# Changing a minibinder against a Sphingomonadales outer membrane protein

The target is an outer membrane protein from Sphingomonadales.

Target sequence: MKKALVASLVAMTVATPALAADFTGFRVAGTVGLADENFLGDDAFTYGVNVGYDRAYGNLIAGVTAEFQESGETGYGRDLSVAARLGTKVTDTAMVYGLVGYTNQGTEGYAGKLDGVRLGLGAEVAFNEQLFANVEYRYSNYERGAELHQTLVGLGVRF

Starting binder: DNEKRLKMFLSFLKLIAEFVDALTNNDNLTKKDRIRLPVKYGLKMLDKIEDYSGDMSEPANEFIKFLKKLLKKIKDKLDESDDDDQ

Structure prediction before any mutation:
């Protein structure tokens, strides 16, 4: 990661000490990441978009997300998912969360689609009242023994 | 202003829907297209973020500017590759 990018992320975090992010409302985000599929043998670069909604319940933040994701790799089709998130603030501008979800993975050259379950952990940092970034690690277990491990970075906007 | 926030949310949703449609309703996407489309819509998304969050801190503005520069560089490289195929 370039030094200017790292310095900008750190300065944004430090430069908003008076911001107390509530991590609520509707959100949209774009993501990029790496997916490790146990049947393809190689990591795949992935990209996606998601929308969601969060509410606070005291120190807890609960929400739902719908996501579309795809890869440039042959054989790795589109992935559609819904998930529930539950998390808590760890600083005035950062939260950590877990998720559980259901996912449906299309496959190239396969007539059917694979349903799966998804578990994940992540962290989200607010840069202001609208702009946030997150990192997420997640595991998906699909029909017929297919497994997917993903590490994702996202950038998004809250409303 | 809740009306402004709703209009912007729907505008982002429309852009997301266009991106998903472009990727799912075209059976003839090449490998370059599967990179070109996220770059195209990523640039559109970044422009929309700038319009919505007009008063960002200077580090946030630099981060968005860096991302736009990166995506444009990838776009230019893809355009250069097309020329080399001739």

Every structure and every effect on binding here is a computational judgment, drawn from how a predicted interface scores rather than from measurement.

Mutant 1. We begin with Phe63→Tyr and Ile74→Lys, both in the binder's third helix. In the starting design, our first reference, Phe63 rests on target Leu5, Leu9, Met12 and Leu155, while Ile74 has no lasting contact. The mutant scores above the reference and takes its place. Tyr63 lies against target Phe127, Ala133, Gly154 and Leu155 and hydrogen-bonds to the Gly154 backbone, and Lys74 reaches target Phe45. Tyrosine plausibly helps by adding a polar anchor to a greasy ring, although either change could be responsible.

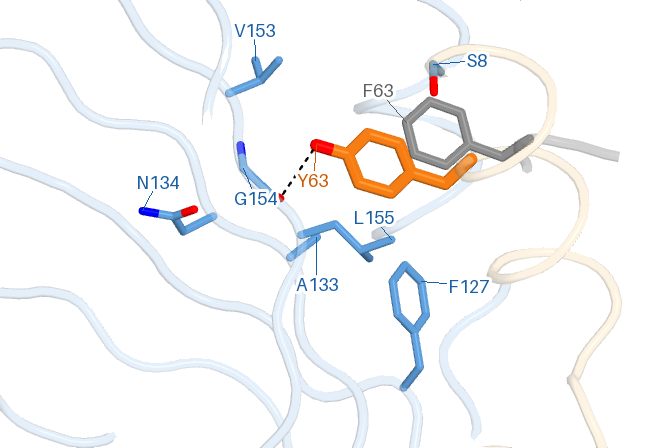
Phe63→Tyr beside target Phe127, Ala133, Gly154 and Leu155, with the old side chain gray, the new one orange and target residues blue. Only one of the repeated predictions is pictured each time, with dashes for its possible hydrogen bonds; only those that persist from model to model count as bonds in the text.

Mutant 2. Next come Ile16→Ala in the first helix and Tyr52→Gln in the second. Ile16 touches target Val28 and Val49, and Tyr52 touches target Gln130, Val157 and Phe159. This pair falls far behind in the prediction, with no reliable placement on the target. Both changes remove nonpolar surface, which may be more than this particular design can spare.

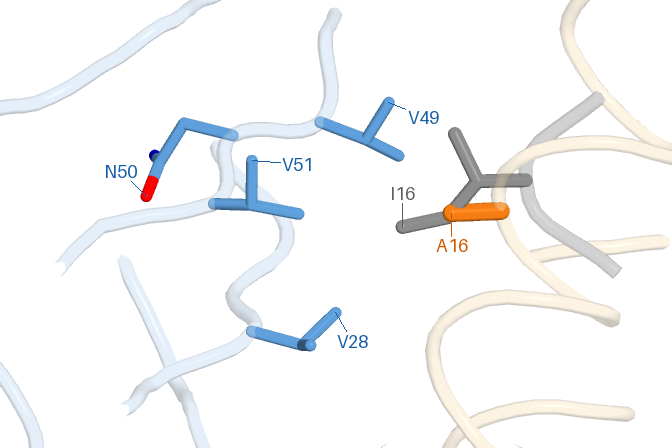
Ile16→Ala near target Val28, Val49 and Val51.

Mutant 3. Now we try Met45→Val and Ala60→Glu. Binder Met45, in the second helix, covers target Val28, Ala29 and Gly30, and Ala60, in the third, meets target Phe127. The mutant scores far below the reference, and its position becomes uncertain. Valine may be too short to reach the target strand, or glutamate's charge may be unwelcome against an aromatic ring.

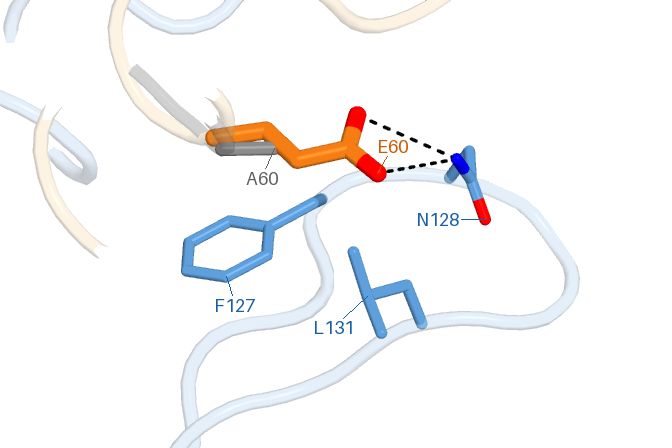
Ala60→Glu near target Phe127 and Leu131.

Mutant 4. Here we combine Phe9→Leu, Arg34→Thr, Pro38→Arg and Pro59→Ala. Phe9 sits on target Phe26, Val28 and Phe159. Arg34 forms a salt bridge with target Glu70 and a backbone hydrogen bond to Tyr47, which Pro38 also touches. Pro59 grazes target Phe127. In silico, the combination underperforms badly and yields no trustworthy complex. Losing an aromatic ring or the salt bridge could explain that, as could crowding by Arg38.

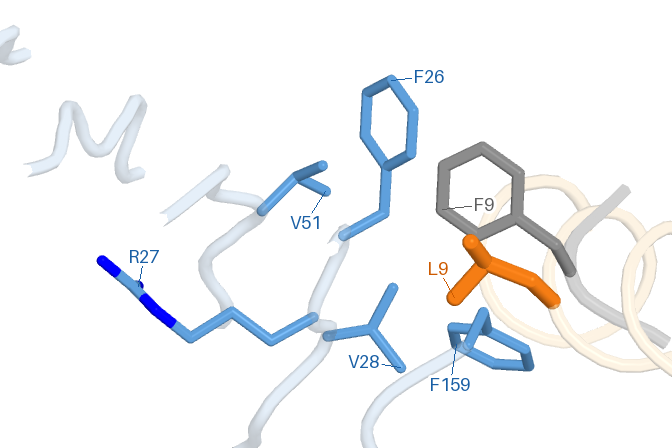
Phe9→Leu, overlaid on the reference pose, with target Phe26, Val28 and Phe159.

Mutant 5. We return to the third helix with Tyr63→Arg and Phe66→Met. Tyr63 holds the patch around target Gly154 and Leu155, and Phe66 leans on target Leu5. The result comes out far behind, without a dependable pose. Arginine can donate hydrogen bonds, but it brings charge to a nonpolar patch that probably prefers a ring. The loss of Phe66 may contribute too.

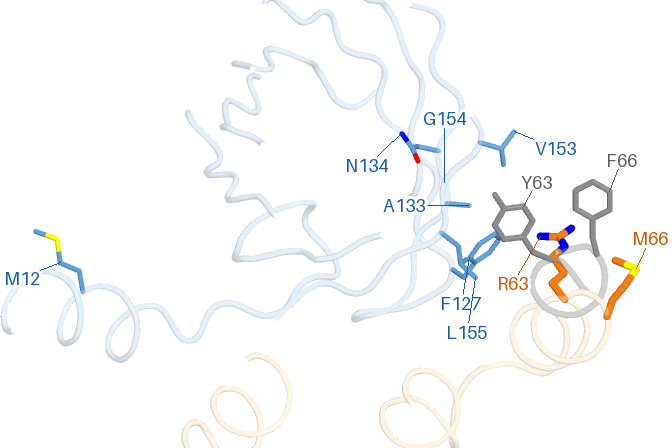
Tyr63→Arg and Phe66→Met, with target Met12, Phe127, Gly154 and Leu155.

Mutant 6. Consider Arg5→Lys with Arg34→Val. Arg5, in the first helix, only brushes target Phe159, whereas Arg34, in the second, engages target Glu70 and Tyr47. This mutant scores far below the reference and cannot be placed with confidence. Lysine keeps its position positive, but valine cannot pair with glutamate, so the missing salt bridge is the likelier cause.

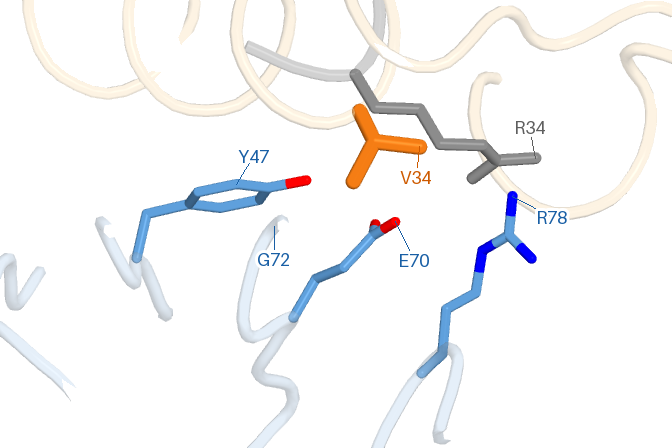
Arg34→Val, overlaid on the reference pose, with target Tyr47, Glu70 and Gly72.

Mutant 7. This time Arg5→Lys comes with Leu6→Met. Arg5 has its light touch on target Phe159, and Leu6 has no regular partner. The pair outperforms the reference in silico, and we carry both forward. Lys5 still skims Phe159, Met6 just reaches target Phe26, and binder Leu70 picks up target Met1. These small shifts do not clearly explain the gain. Since Lys5 is tolerated here, suspicion for the previous result falls further on Arg34→Val.

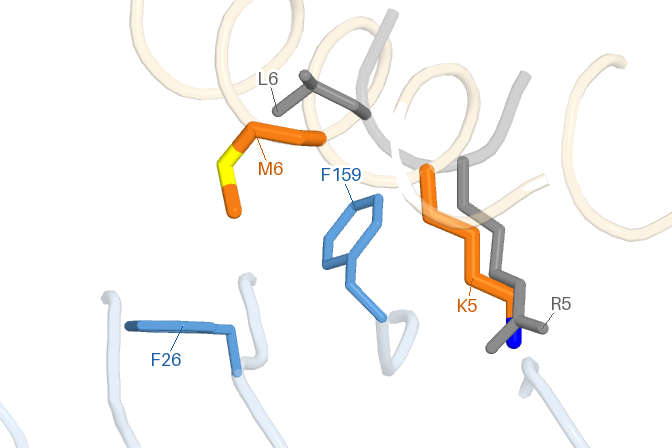
Arg5→Lys and Leu6→Met beside target Phe26 and Phe159.

Mutant 8. We now make Phe12→Ala, Ile49→Val, Tyr52→Met and Leu70→Phe, across all three helices. Phe12 contacts target Val28, Val157 and Phe159; Ile49 contacts Leu155 and Val157; Tyr52 contacts Gln130, Val157 and Phe159; and Leu70 contacts Met1 and Val32. The prediction puts this mutant far behind, with no settled arrangement. Shrinking several side chains around target Val157 together may loosen the fit, or Phe70 may be too bulky.

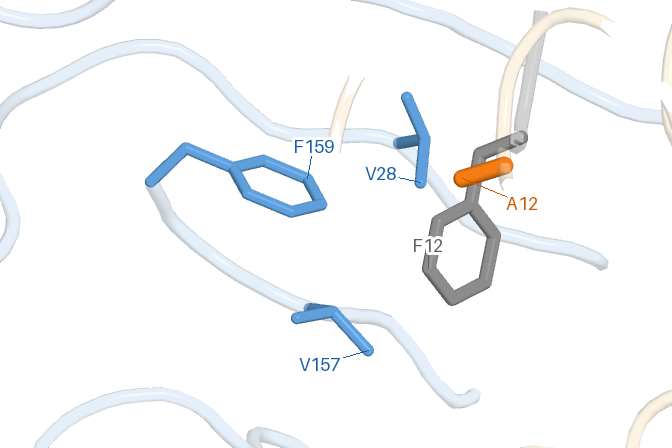
Phe12→Ala facing target Val28, Val157 and Phe159.

Mutant 9. Take a single change, Ile64→Val, where the third helix presses on target Leu155. It scores below the reference. Val64 now scarcely reaches Leu155, and binder Phe66 loses target Leu5. Valine is only one carbon smaller, so this position seems to need isoleucine's full reach.

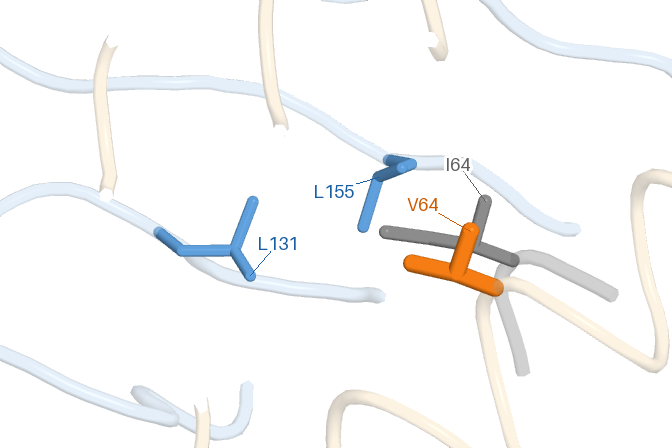
Ile64→Val near target Leu131 and Leu155.

Mutant 10. The next pair is Met8→Phe and Leu70→Phe. Binder Met8 lightly touches target Phe159, and Leu70 nestles against target Met1 and Val32. The mutant underperforms by a wide margin in silico, and no convincing pose emerges. Phe70 has now appeared in two such mutants, suggesting that a rigid ring fits poorly there, though it is never tested alone.

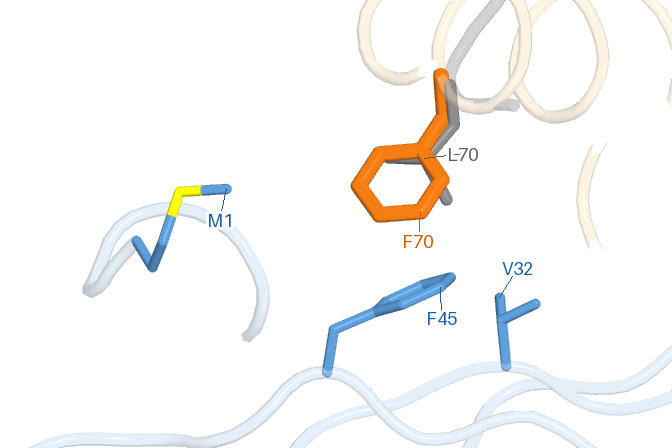
Leu70→Phe with target Met1, Val32 and Phe45.

Mutant 11. Here the changes are Phe19→Leu, Ile49→Lys, Ser57→Asn and Leu67→Tyr. Phe19 lies on target Val49 and Phe68, and Ser57, in a loop, skims target Pro17 and Phe127. Ile49 and Leu67 both meet target Leu155, with Ile49 also on Val157. The set comes out far behind, its placement unresolved. A charge and a bulky polar ring beside Leu155 are plausible culprits, but we cannot separate them from the other changes.

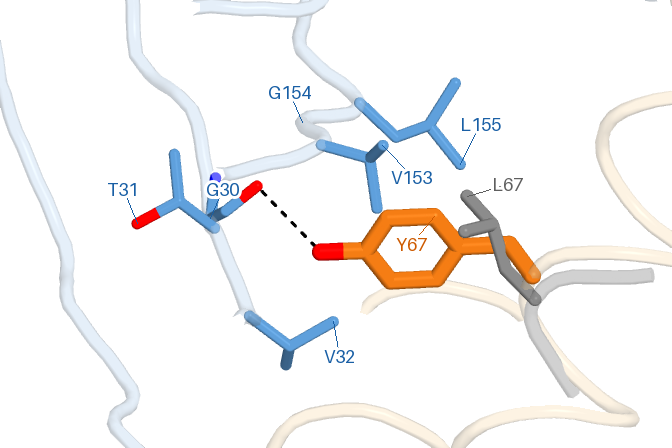
Leu67→Tyr near target Val32, Val153 and Leu155.

Mutant 12. We turn to Ile16→Trp, Pro59→Ile, Phe66→Ile and Leu71→Met. Ile16 contacts target Val28 and Val49. In the third helix, Pro59 meets target Ala15, Phe66 meets Ala4 and Leu5, and Leu71 brushes Val32. This mutant scores far below the reference and has no credible pose. Every replacement is hydrophobic, so shape is the likelier problem, perhaps tryptophan crowding the target's valines.

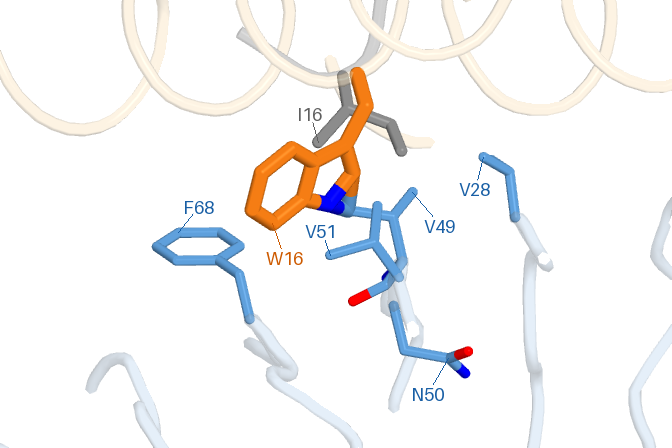
Ile16→Trp among target Val28, Val49, Val51 and Phe68.

Mutant 13. Now we make Pro38→Ala alone, where the second helix touches target Tyr47. It comes out ahead in the prediction and becomes the reference. Ala38 keeps that contact, while binder Lys31 gains target Gly72 and binder Ile35 gains target Phe45 and Gly72. The third helix gives up contacts with target Met1, Leu5 and Met12. Alanine restores a backbone hydrogen-bond donor that proline lacks, which may let the second helix settle against the target.

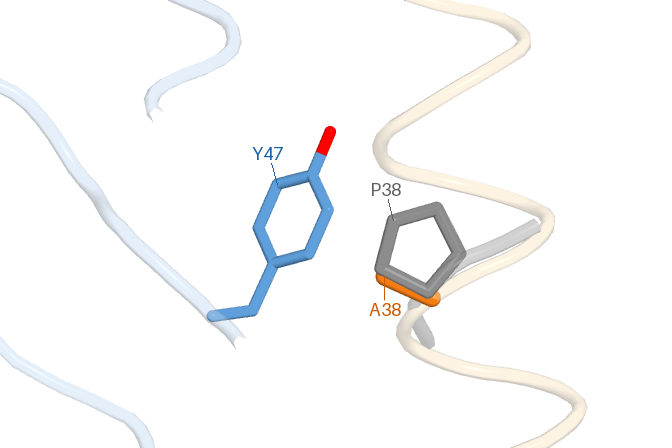
Pro38→Ala beside target Tyr47.

Mutant 14. We combine Phe12→Ala, Ile16→Ala, Met45→Phe and Tyr52→Gln. Phe12, Ile16 and Met45 all touch target Val28. Phe12 and Tyr52 share target Val157 and Phe159, Ile16 also reaches Val49, and Met45 covers Ala29 and Gly30. The mutant outperforms the reference in silico, and we keep all four changes. Binder Phe45 lies on target Leu155, Ala16 retains Val49, Ala12 makes only faint contact, and Gln52 has no steady partner. Binder Lys5 gains a salt bridge to target Glu129 and a backbone hydrogen bond to Gln130. Three of these changes appeared in mutants 2 and 8, so context matters. Perhaps the smaller residues make room for the new ring, letting the interface repack.

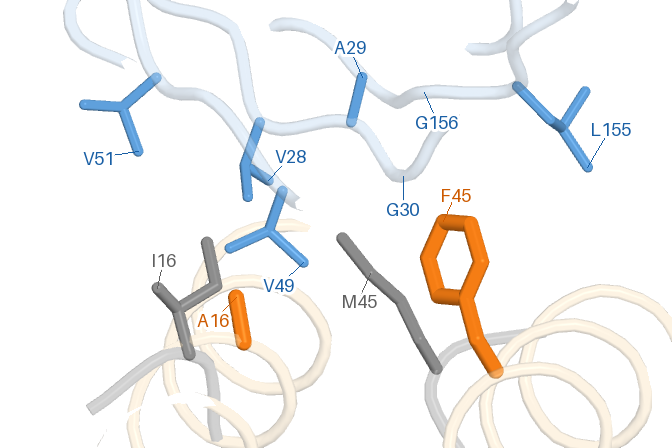
Ile16→Ala and Met45→Phe with target Val28, Val49 and Leu155.

Mutant 15. Here we try Phe9→Leu, Phe19→Leu, Phe45→Trp and Pro59→Phe. Binder Phe9 spans target Phe26, Arg27, Val28, Val157 and Phe159. Phe19 covers target Tyr47 and Val49, Phe45 meets target Leu155, and Pro59 grazes target Phe127. The mutant scores below the reference. Leu9 keeps only Val28 and Phe159, Leu19 hardly reaches Val49, and binder Thr24 loses target Phe68. Trp45 touches target Leu155 and Gly156, and Phe59 finds target Ser8 and Met12. Those additions apparently fail to offset the thinner packing along the first helix.

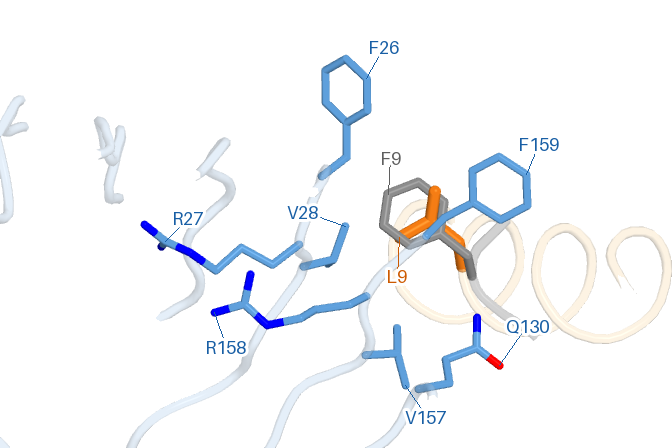
Phe9→Leu with target Phe26, Val28, Val157 and Phe159.

Mutant 14 is therefore the best design, scoring far above the start with a confidently predicted interface. It carries Arg5→Lys, Leu6→Met, Phe12→Ala, Ile16→Ala, Pro38→Ala, Met45→Phe, Tyr52→Gln, Phe63→Tyr and Ile74→Lys.

Final binder: DNEKKMKMFLSALKLAAEFVDALTNNDNLTKKDRIRLAVKYGLKFLDKIEDQSGDMSEPANEYIKFLKKLLKKKKDKLDESDDDDQ

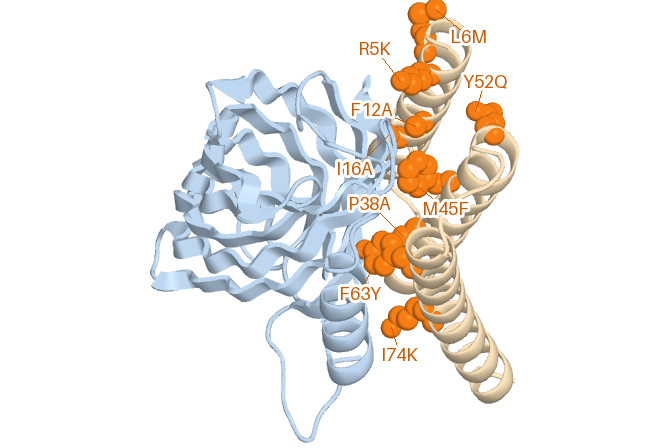
The final complex, with the target pale blue, the binder pale orange and side chains that differ from the start as orange spheres.

So what does this target want? The predictions favor a well-fitted hydrophobic face across its strands. On the binder, that means aromatic rings at position 9, against target Phe26, Val28 and Phe159, and at 19, against target Tyr47 and Val49. Binder Phe45, Ile49, Ile64 and Leu67 surround target Leu155, and Tyr63 adds a hydrogen bond to the target's Gly154 backbone. Alanine suits position 38, and also 12 and 16 when accompanied by Phe45 and Gln52.

Around this core, the predictions favor positive side chains facing the target's glutamates: Lys5 with Glu129, Lys31 with Glu108, Arg34 with Glu70 and Lys74 with Glu73. They argue against shortening Ile64 or keeping proline at 38. Less certainly, because the changes came in groups, they discourage removing Arg34, putting charge at 49, 60 or 63, and adding bulky rings at 16, 67 or 70.